The target is a DUF4359 domain-containing protein from Cyanophyceae: MSWQGSVLSAGLATLIGGTGVWLTEALIAPQASQAYTSRLDLFLARESGETYDTLLRRAEMAARAGAQRSFDQDLLITNVSVTVVVEGDGVTVPILALRVDRDEWRARPETTYWATYYRTAEMLLNLPASSLGL

The starting design is a 64-residue minibinder: DYKEKFEYPVSKEVFELLVKLVKENPYDFDGYEEYEYKDKDGSTVYGLLVVENDVIFIFSYKEN

This is the structural model for those sequences.
């Protein structure tokens, strides 16, 4: 099913980044029962000539290490969200995201089991550098 | 849920390849949308929006 886009010039910026309002509710009512998510963005530089598969394995190892360190450093964290962002050849793109709760990770501490792999990133990272519009 | 947006101005050739790849692999994505609009200078901007899980990828090229 393909859809032809209609012209829509209205800028729709629904980015909400207010920390004061949300934190007030978390501090008052559900402090003990709230999911405490540790968010971690990891940045990897793609090495010259590095294949996508090698880069992906590096990203998986980085995500595993980040998740384990986050859980180990703060016993109150119930969830970890790790996004691995790759930078190379003028492209910056998330290659995978690892989102687990503590019980899931304890039972199976394996990035490959839990991670979301971004297919769009694979497509971009496998393009020849000469075909990018940089 | 909040979705993080990544935007990529690309060449026409890359844009057309990405559209083809997305349409040929529809089950790999949560959704996609092609669109176009006129920029202030009268040129046409072609866009492809691809949704994967918690991320939105936006590709575009501008035709003079």
């Amino acid at each position: 099913m393909s859809w032809q886009g209609s012209v829509l010039s209205a800028g729709l910026a629904t980015l909400i980044g207010g920390t004061g309002v949300w934190l007030t509710e978390a501090l008052i009512a559900p402090q003990a029962s709230q999911a405490y998510t540790s968010r971690l963005d990891l940045f990897l530089a793609r090495e010259s000539g590095e294949t996508y598969d090698t880069l992906l394995r590096r990203a998986e190892m980085a995500a595993r290490a980040g998740a384990q360190r986050s859980f180990d450093q703060d016993l109150l964290i119930t969830n970890v969200s790790v996004t691995v962002v790759v930078e190379g050849d003028g492209v910056t793109v998330p290659i995978l995201a690892l989102r687990v709760d503590r019980d899931e990770w304890r039972a199976r501490p394996e990035t490959t089991y839990w991670a979301t792999y971004y297919r769009t990133a694979e497509m971009l990272l496998n393009l020849p550098a000469s075909s990018l519009g940089l | 849920d909040y979705k993080e947006k990544f935007e990529y101005p690309v060449s026409k050739e890359v844009f057309e390849l990405l559209v083809k790849l997305v349409k040929e692999n529809p089950y790999d994505f949560d959704g996609y949308e092609e669109y176009e609009y006129k920029d202030k200078d009268g040129s046409t901007v072609y866009g492809l929006l691809v949704v994967e899980n918690d991320v939105i990828f936006i590709f575009s090229y501008k035709e003079n």

The site joins a target strand bearing Thr92, Val93 and Pro94 to a stretch of loop and helix running from Tyr118 past Ser131. The binder's sheet lays aromatic side chains across it, while its helix meets target Met123 and Leu127. All structures and outcomes here are computed from modelled complexes, not measured. Residues numbered above 64 belong to the target, and the others named belong to the binder. Each mutant is made from the parent sequence, the best design so far, and its swaps are kept only where stated.

In Y8F+E34D, the original Tyr8 touches Val93 and Leu124 and hydrogen-bonds to the Thr92 backbone, while Glu34 has no steady contact. The pair is a predicted non-event for binding. Phe8 keeps the nonpolar contacts without the hydrogen bond, suggesting that the hydroxyl is dispensable.

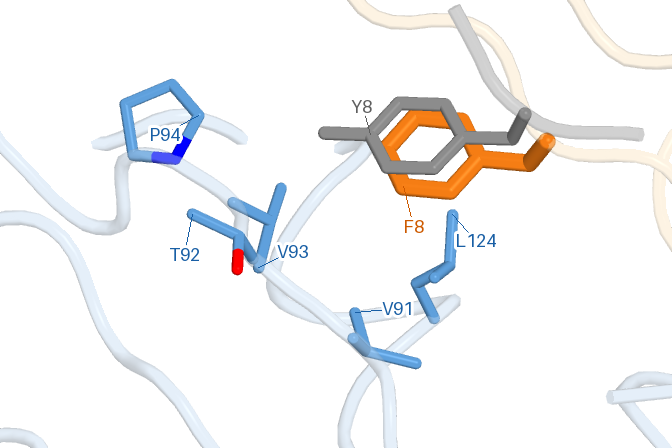
Y8F beside Val91 through Pro94 and Leu124, with the old side chain gray, the new one orange and target residues blue. Each close-up shows one of several predicted models, with close polar atoms joined by dashes; the text counts only contacts that most of the models share.

Y35F+F57T changes Tyr35, which does not engage the target, and Phe57, which rests against Val93, Pro94, Tyr118 and Thr120. Predicted binding is far worse than that of the parent sequence. No reliable pose emerges. Threonine is probably too small to cover the ring's patch, although the two swaps are not separated.

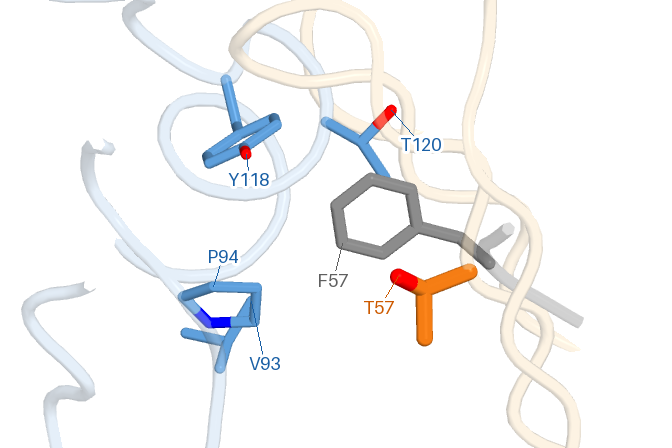
F57T in superposition, with Val93, Pro94, Tyr118 and Thr120.

E36I+V55E replaces Glu36, which has no regular partner, and Val55, which touches Pro94 and Tyr118. Computed affinity is much lower. Glu55 retains only Tyr118, and neighbouring Asp54 loses its hydrogen bond to that residue as Asn53 gains one. A carboxylate likely pays dearly for shedding water beside this nonpolar patch.

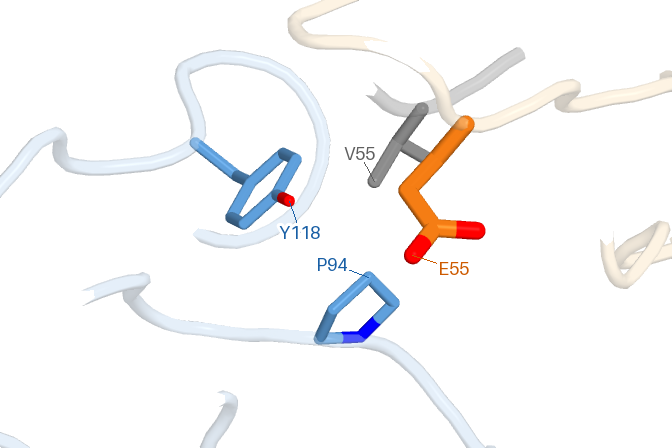
V55E beside Pro94 and Tyr118.

D28P+V50I alters loop residue Asp28, which forms a salt bridge with Arg119, and strand residue Val50, which grazes Thr120. This mutant is expected to surpass the parent sequence in binding, and it takes its place. The pose shifts, Pro28 leans on Arg119 without the salt bridge, and Ile50 brushes Thr120 and Met123. A stiffer loop, extra nonpolar bulk or both may be responsible.

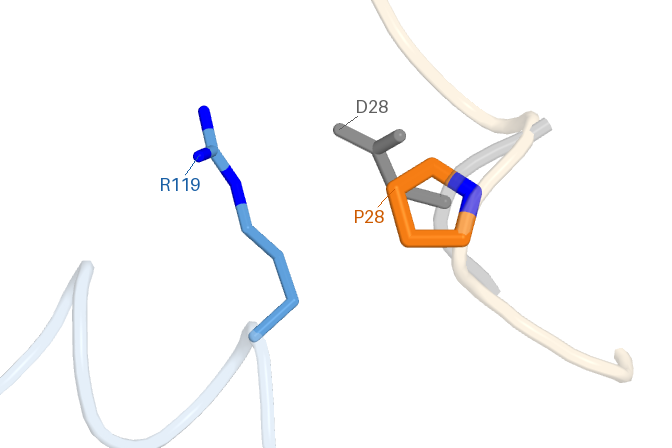
D28P in superposition, with Arg119.

In V14I+E52R, the outgoing Val14 touches Ser131. Glu52 lies against Tyr118 and Arg119, hydrogen-bonding to the backbones of Arg119 and Thr120 and to the Thr120 side chain. The predicted effect is to weaken binding greatly. The complex cannot be placed with confidence. Backbone NH groups at the start of a helix welcome a carboxylate, and arginine presumably cannot cap them.

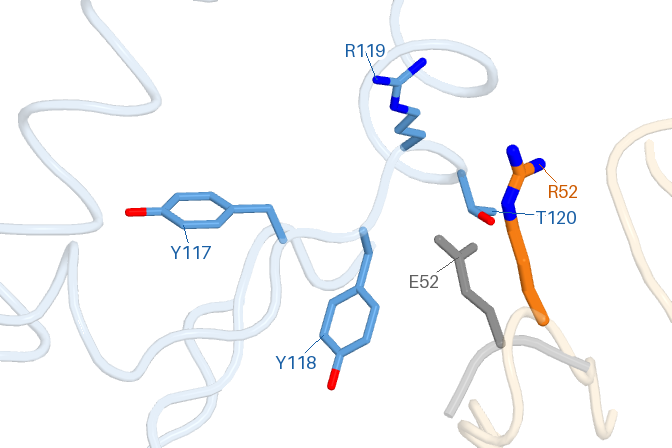
E52R beside Tyr117 through Thr120.

P9K+V14A replaces Pro9, which skims Leu134 from the first strand, and Val14, which meets Ser131 from the helix. The pair is a predicted gain for binding, and both swaps join the parent sequence. In a shifted pose, Lys9 and Ser11 form backbone-to-backbone hydrogen bonds with Gly133 and Ser131 respectively, while Ala14 and Leu18 reach Leu127. Removing proline frees a backbone NH, and the smaller alanine may permit a closer approach, so either could contribute.

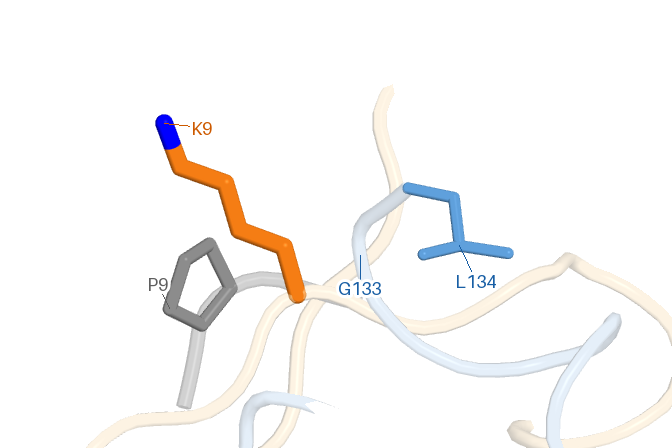
P9K beside Gly133 and Leu134.

F6Y+E36T changes Phe6, which sits on Pro94, and the unengaged Glu36. Modelled binding is on par with that of the parent sequence. Tyr6 keeps Pro94 and adds Thr92, so the ring apparently does the same job with or without a hydroxyl.

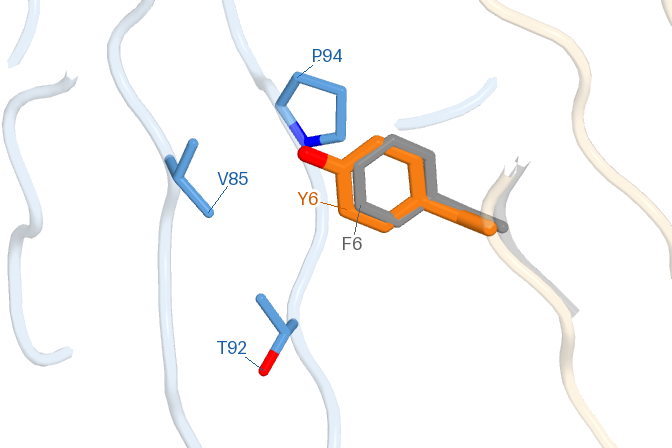
F6Y beside Val85, Thr92 and Pro94.

K3E+E16L involves loop residue Lys3 and helix residue Glu16, neither in lasting contact with the target. Predicted affinity is similar. The new side chains also stay unengaged, although Glu4 approaches a like charge, the target's own Asp41 (an exception to the numbering rule). Asn53 gains hydrogen bonds to Arg99 and Tyr118 as Asp54 loses its bond to Tyr118, changes that may roughly cancel.

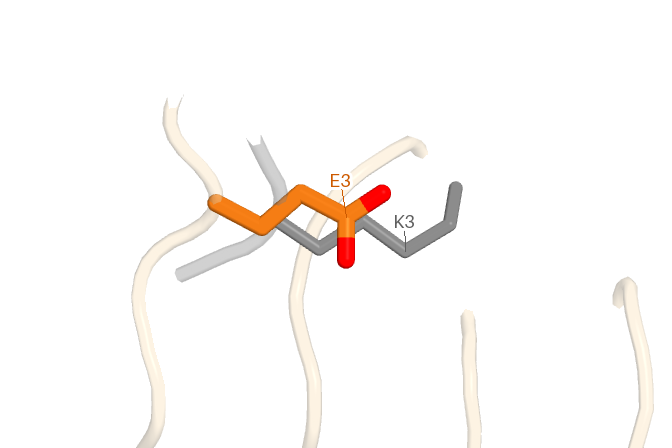
K3E, with no target residue close enough to draw.

K3E+F6Y combines the charge reversal at unengaged Lys3 with a hydroxyl on Phe6, the partner of Pro94. The mutant is expected to roughly equal the parent sequence in binding. Tyr6 again adds Thr92. Asp54 releases Arg99 and Tyr118, Val55 leaves Pro94, and Asn53 takes up Tyr118, suggesting that this turn has several comparable arrangements.

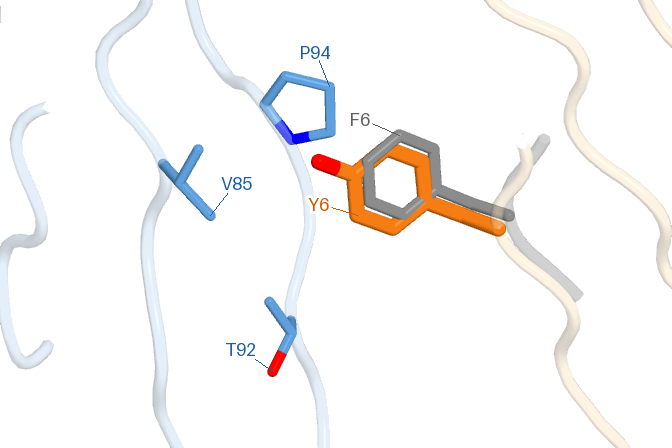
F6Y with Val85, Thr92 and Pro94 nearby.

E52F+F59V replaces the helix-capping Glu52 and also Phe59, which covers Thr120 and Leu124. The computed effect is to weaken binding sharply. There is no trustworthy pose to inspect. Phenylalanine cannot accept the capping hydrogen bonds and valine offers less surface than a ring, so both swaps are plausible causes.

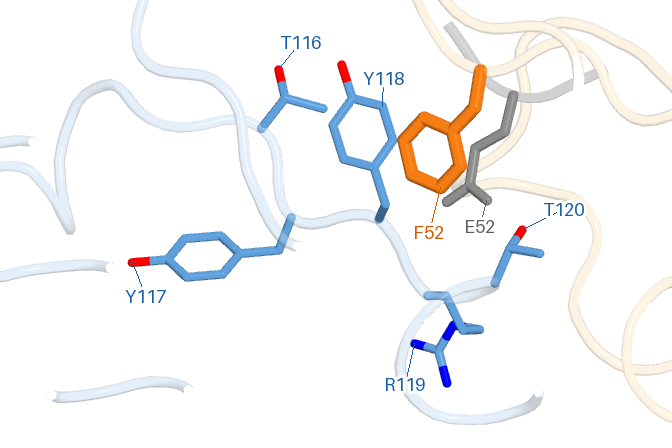
E52F beside Thr116 through Thr120.

S11T+F57Y modifies Ser11, paired with Ser131, and Phe57, now against Pro94, Tyr118 and Thr120. The pair is a large predicted loss for binding. Both new residues keep those partners, and Thr11 even adds a hydrogen bond. Ala14 trades Leu127 for Ser131 and Asp54 loses its polar links, but similar losses are tolerated in other mutants. The contacts do not explain the drop, though burying the tyrosine hydroxyl might.

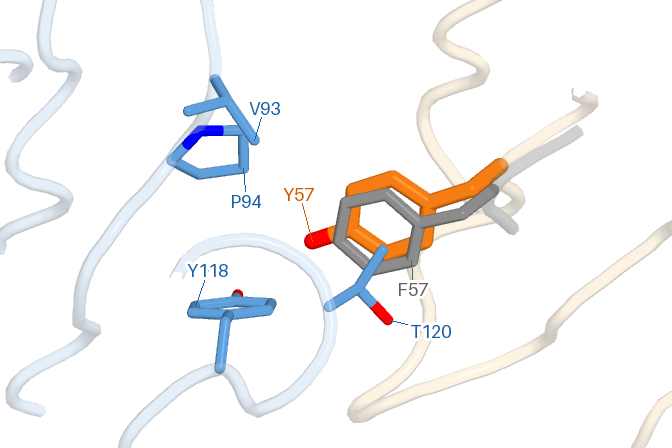
F57Y beside Val93, Pro94, Tyr118 and Thr120.

A14R+I50Y enlarges Ala14, which touches Leu127, and Ile50, which grazes Thr120 and Met123. Predicted binding is worse than that of the parent sequence. Tyr50 hydrogen-bonds to Thr120, but Arg14 only skims the target helix, the pose shifts, and the backbone pairings of Lys9 and Ser11 disappear. Added bulk may lever that edge away.

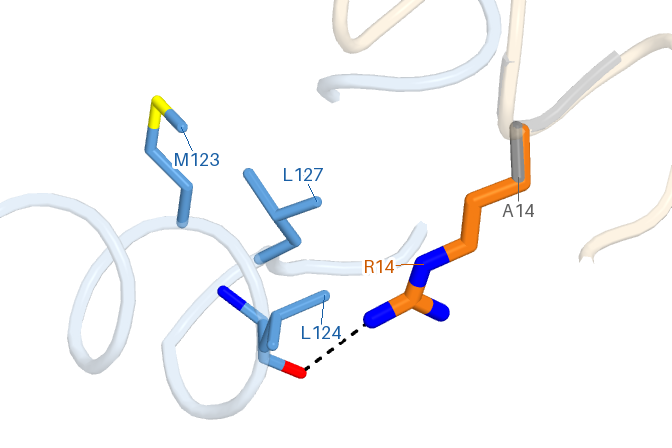
A14R in superposition, with Met123, Leu124 and Leu127.

F6Y+E52D revisits Phe6 on Pro94 and shortens Glu52, the cap on Arg119 and Thr120. Computed affinity is about the same. Tyr6 stays on Pro94, and Asp52 preserves the hydrogen bonds while no longer resting against Arg119. The carboxylate therefore seems to matter more than side-chain length.

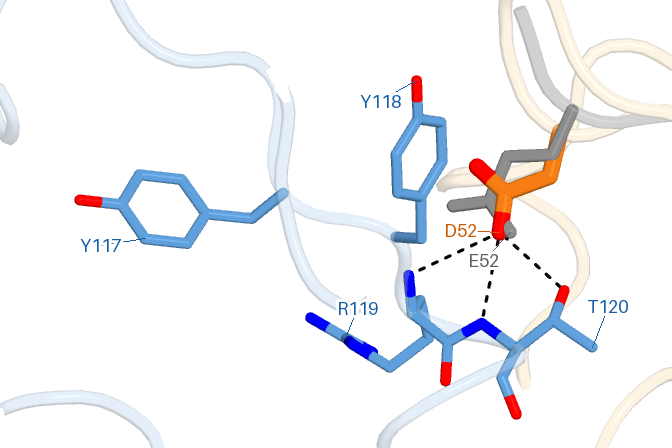
E52D beside Tyr117 through Thr120.

Y8R+F57W changes Tyr8, which engages Thr92, Val93 and Leu124, and Phe57 on its patch around Pro94 and Tyr118. The mutant is expected to fall far short of the parent sequence in binding. Arg8 abandons the old partners for the backbones of Gly90 and Leu132, while Trp57 additionally reaches Val93 and Ala121. The pose shifts and Lys9 loses Gly133. Removing one ring, enlarging the other or both may spoil the fit.

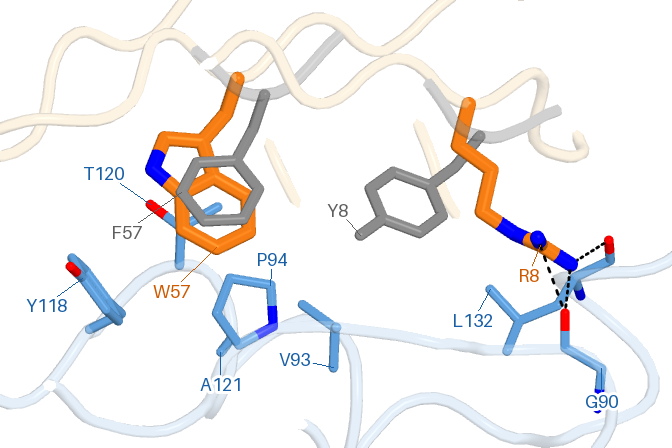
Y8R+F57W among Gly90, Val93, Pro94, Tyr118, Thr120, Ala121 and Leu132.

V10L+S11Q alters the loop where Val10 brushes Ser131 and Leu132 and Ser11 pairs with Ser131. The predicted effect is to leave binding much as it is. Leu10 touches a wider area only lightly, and Gln11 keeps the backbone bond, which probably depends little on the side chain.

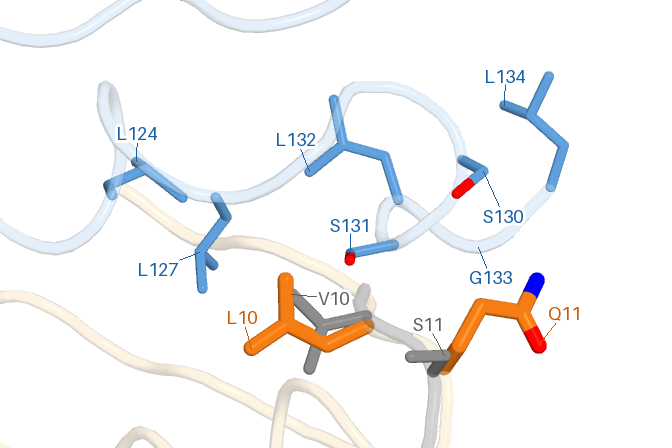
V10L+S11Q in superposition, with Leu124, Leu127 and Ser130 through Leu134.

K9R+L21E replaces Lys9, backbone-bonded to Gly133, and helix residue Leu21, which lies on Met123. In the prediction, this makes little difference to binding. Arg9 keeps the backbone bond, while Glu21 retains Met123 and adds a salt bridge to Arg119. The new charge pair may merely repay its cost in lost hydration.

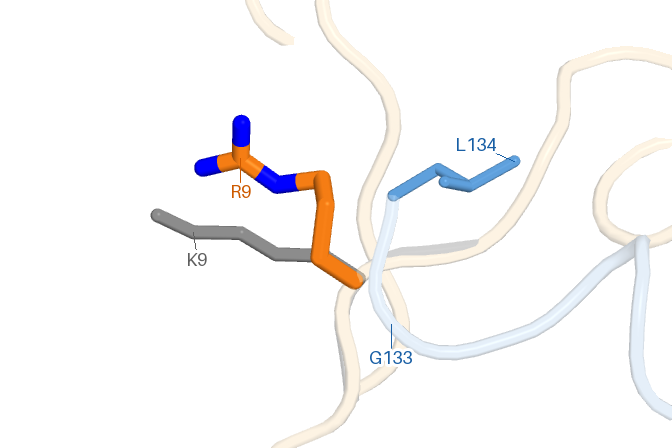
K9R beside Gly133 and Leu134.

L18T+F57L changes Leu18, which spans Met123 and Leu127, and Phe57, which contacts Pro94, Tyr118 and Thr120. Modelled binding is far worse than that of the parent sequence. No dependable pose is found. Both swaps remove nonpolar surface from the interface, and either could account for the result.

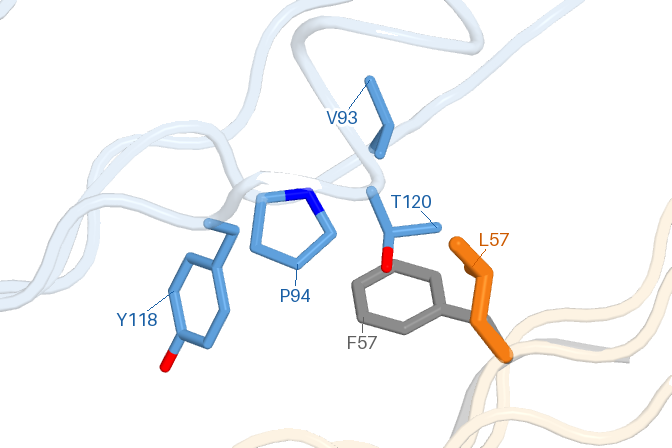
F57L in superposition, with Val93, Pro94, Tyr118 and Thr120.

The best design carries P9K+V14A+D28P+V50I and is predicted to bind far better than the start, through a confidently modelled interface: DYKEKFEYKVSKEAFELLVKLVKENPYPFDGYEEYEYKDKDGSTVYGLLIVENDVIFIFSYKEN

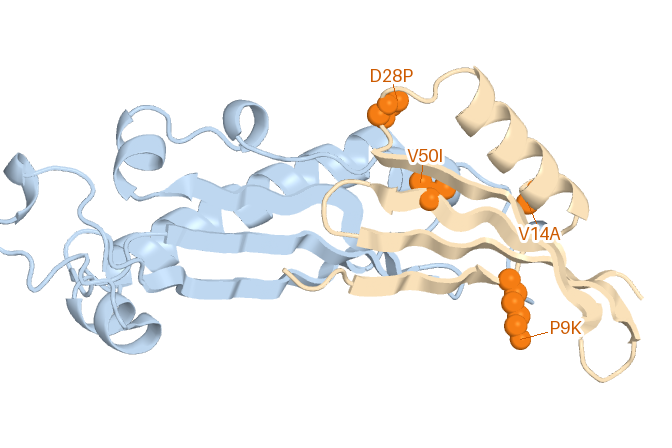
The final complex, with the target pale blue, the binder pale orange and side chains that differ from the start as orange spheres.

The predictions favor a binder with a carboxylate at position 52, either Glu or Asp, to cap the target helix at Arg119 and Thr120. Around it they favor a nonpolar face: Phe or Tyr at 6 and 8, Val55, Phe57 and Phe59 on the sheet, and Leu18 and Phe29 against Met123. At the edges they favor a backbone at 9 and 11 free to pair with Gly133 and Ser131, together with a small Ala14, and Pro28 together with Ile50. Extra salt bridges appear to add little.

The predictions argue against a charge at 55, losing the acid at 52, stripping nonpolar bulk from 8, 18 or 59, and putting large residues at both 14 and 50, although each of these lessons rests on paired swaps. The most consistent warning concerns Phe57, since every mutant that replaces it, with Thr, Tyr, Trp or Leu, is predicted to bind far worse.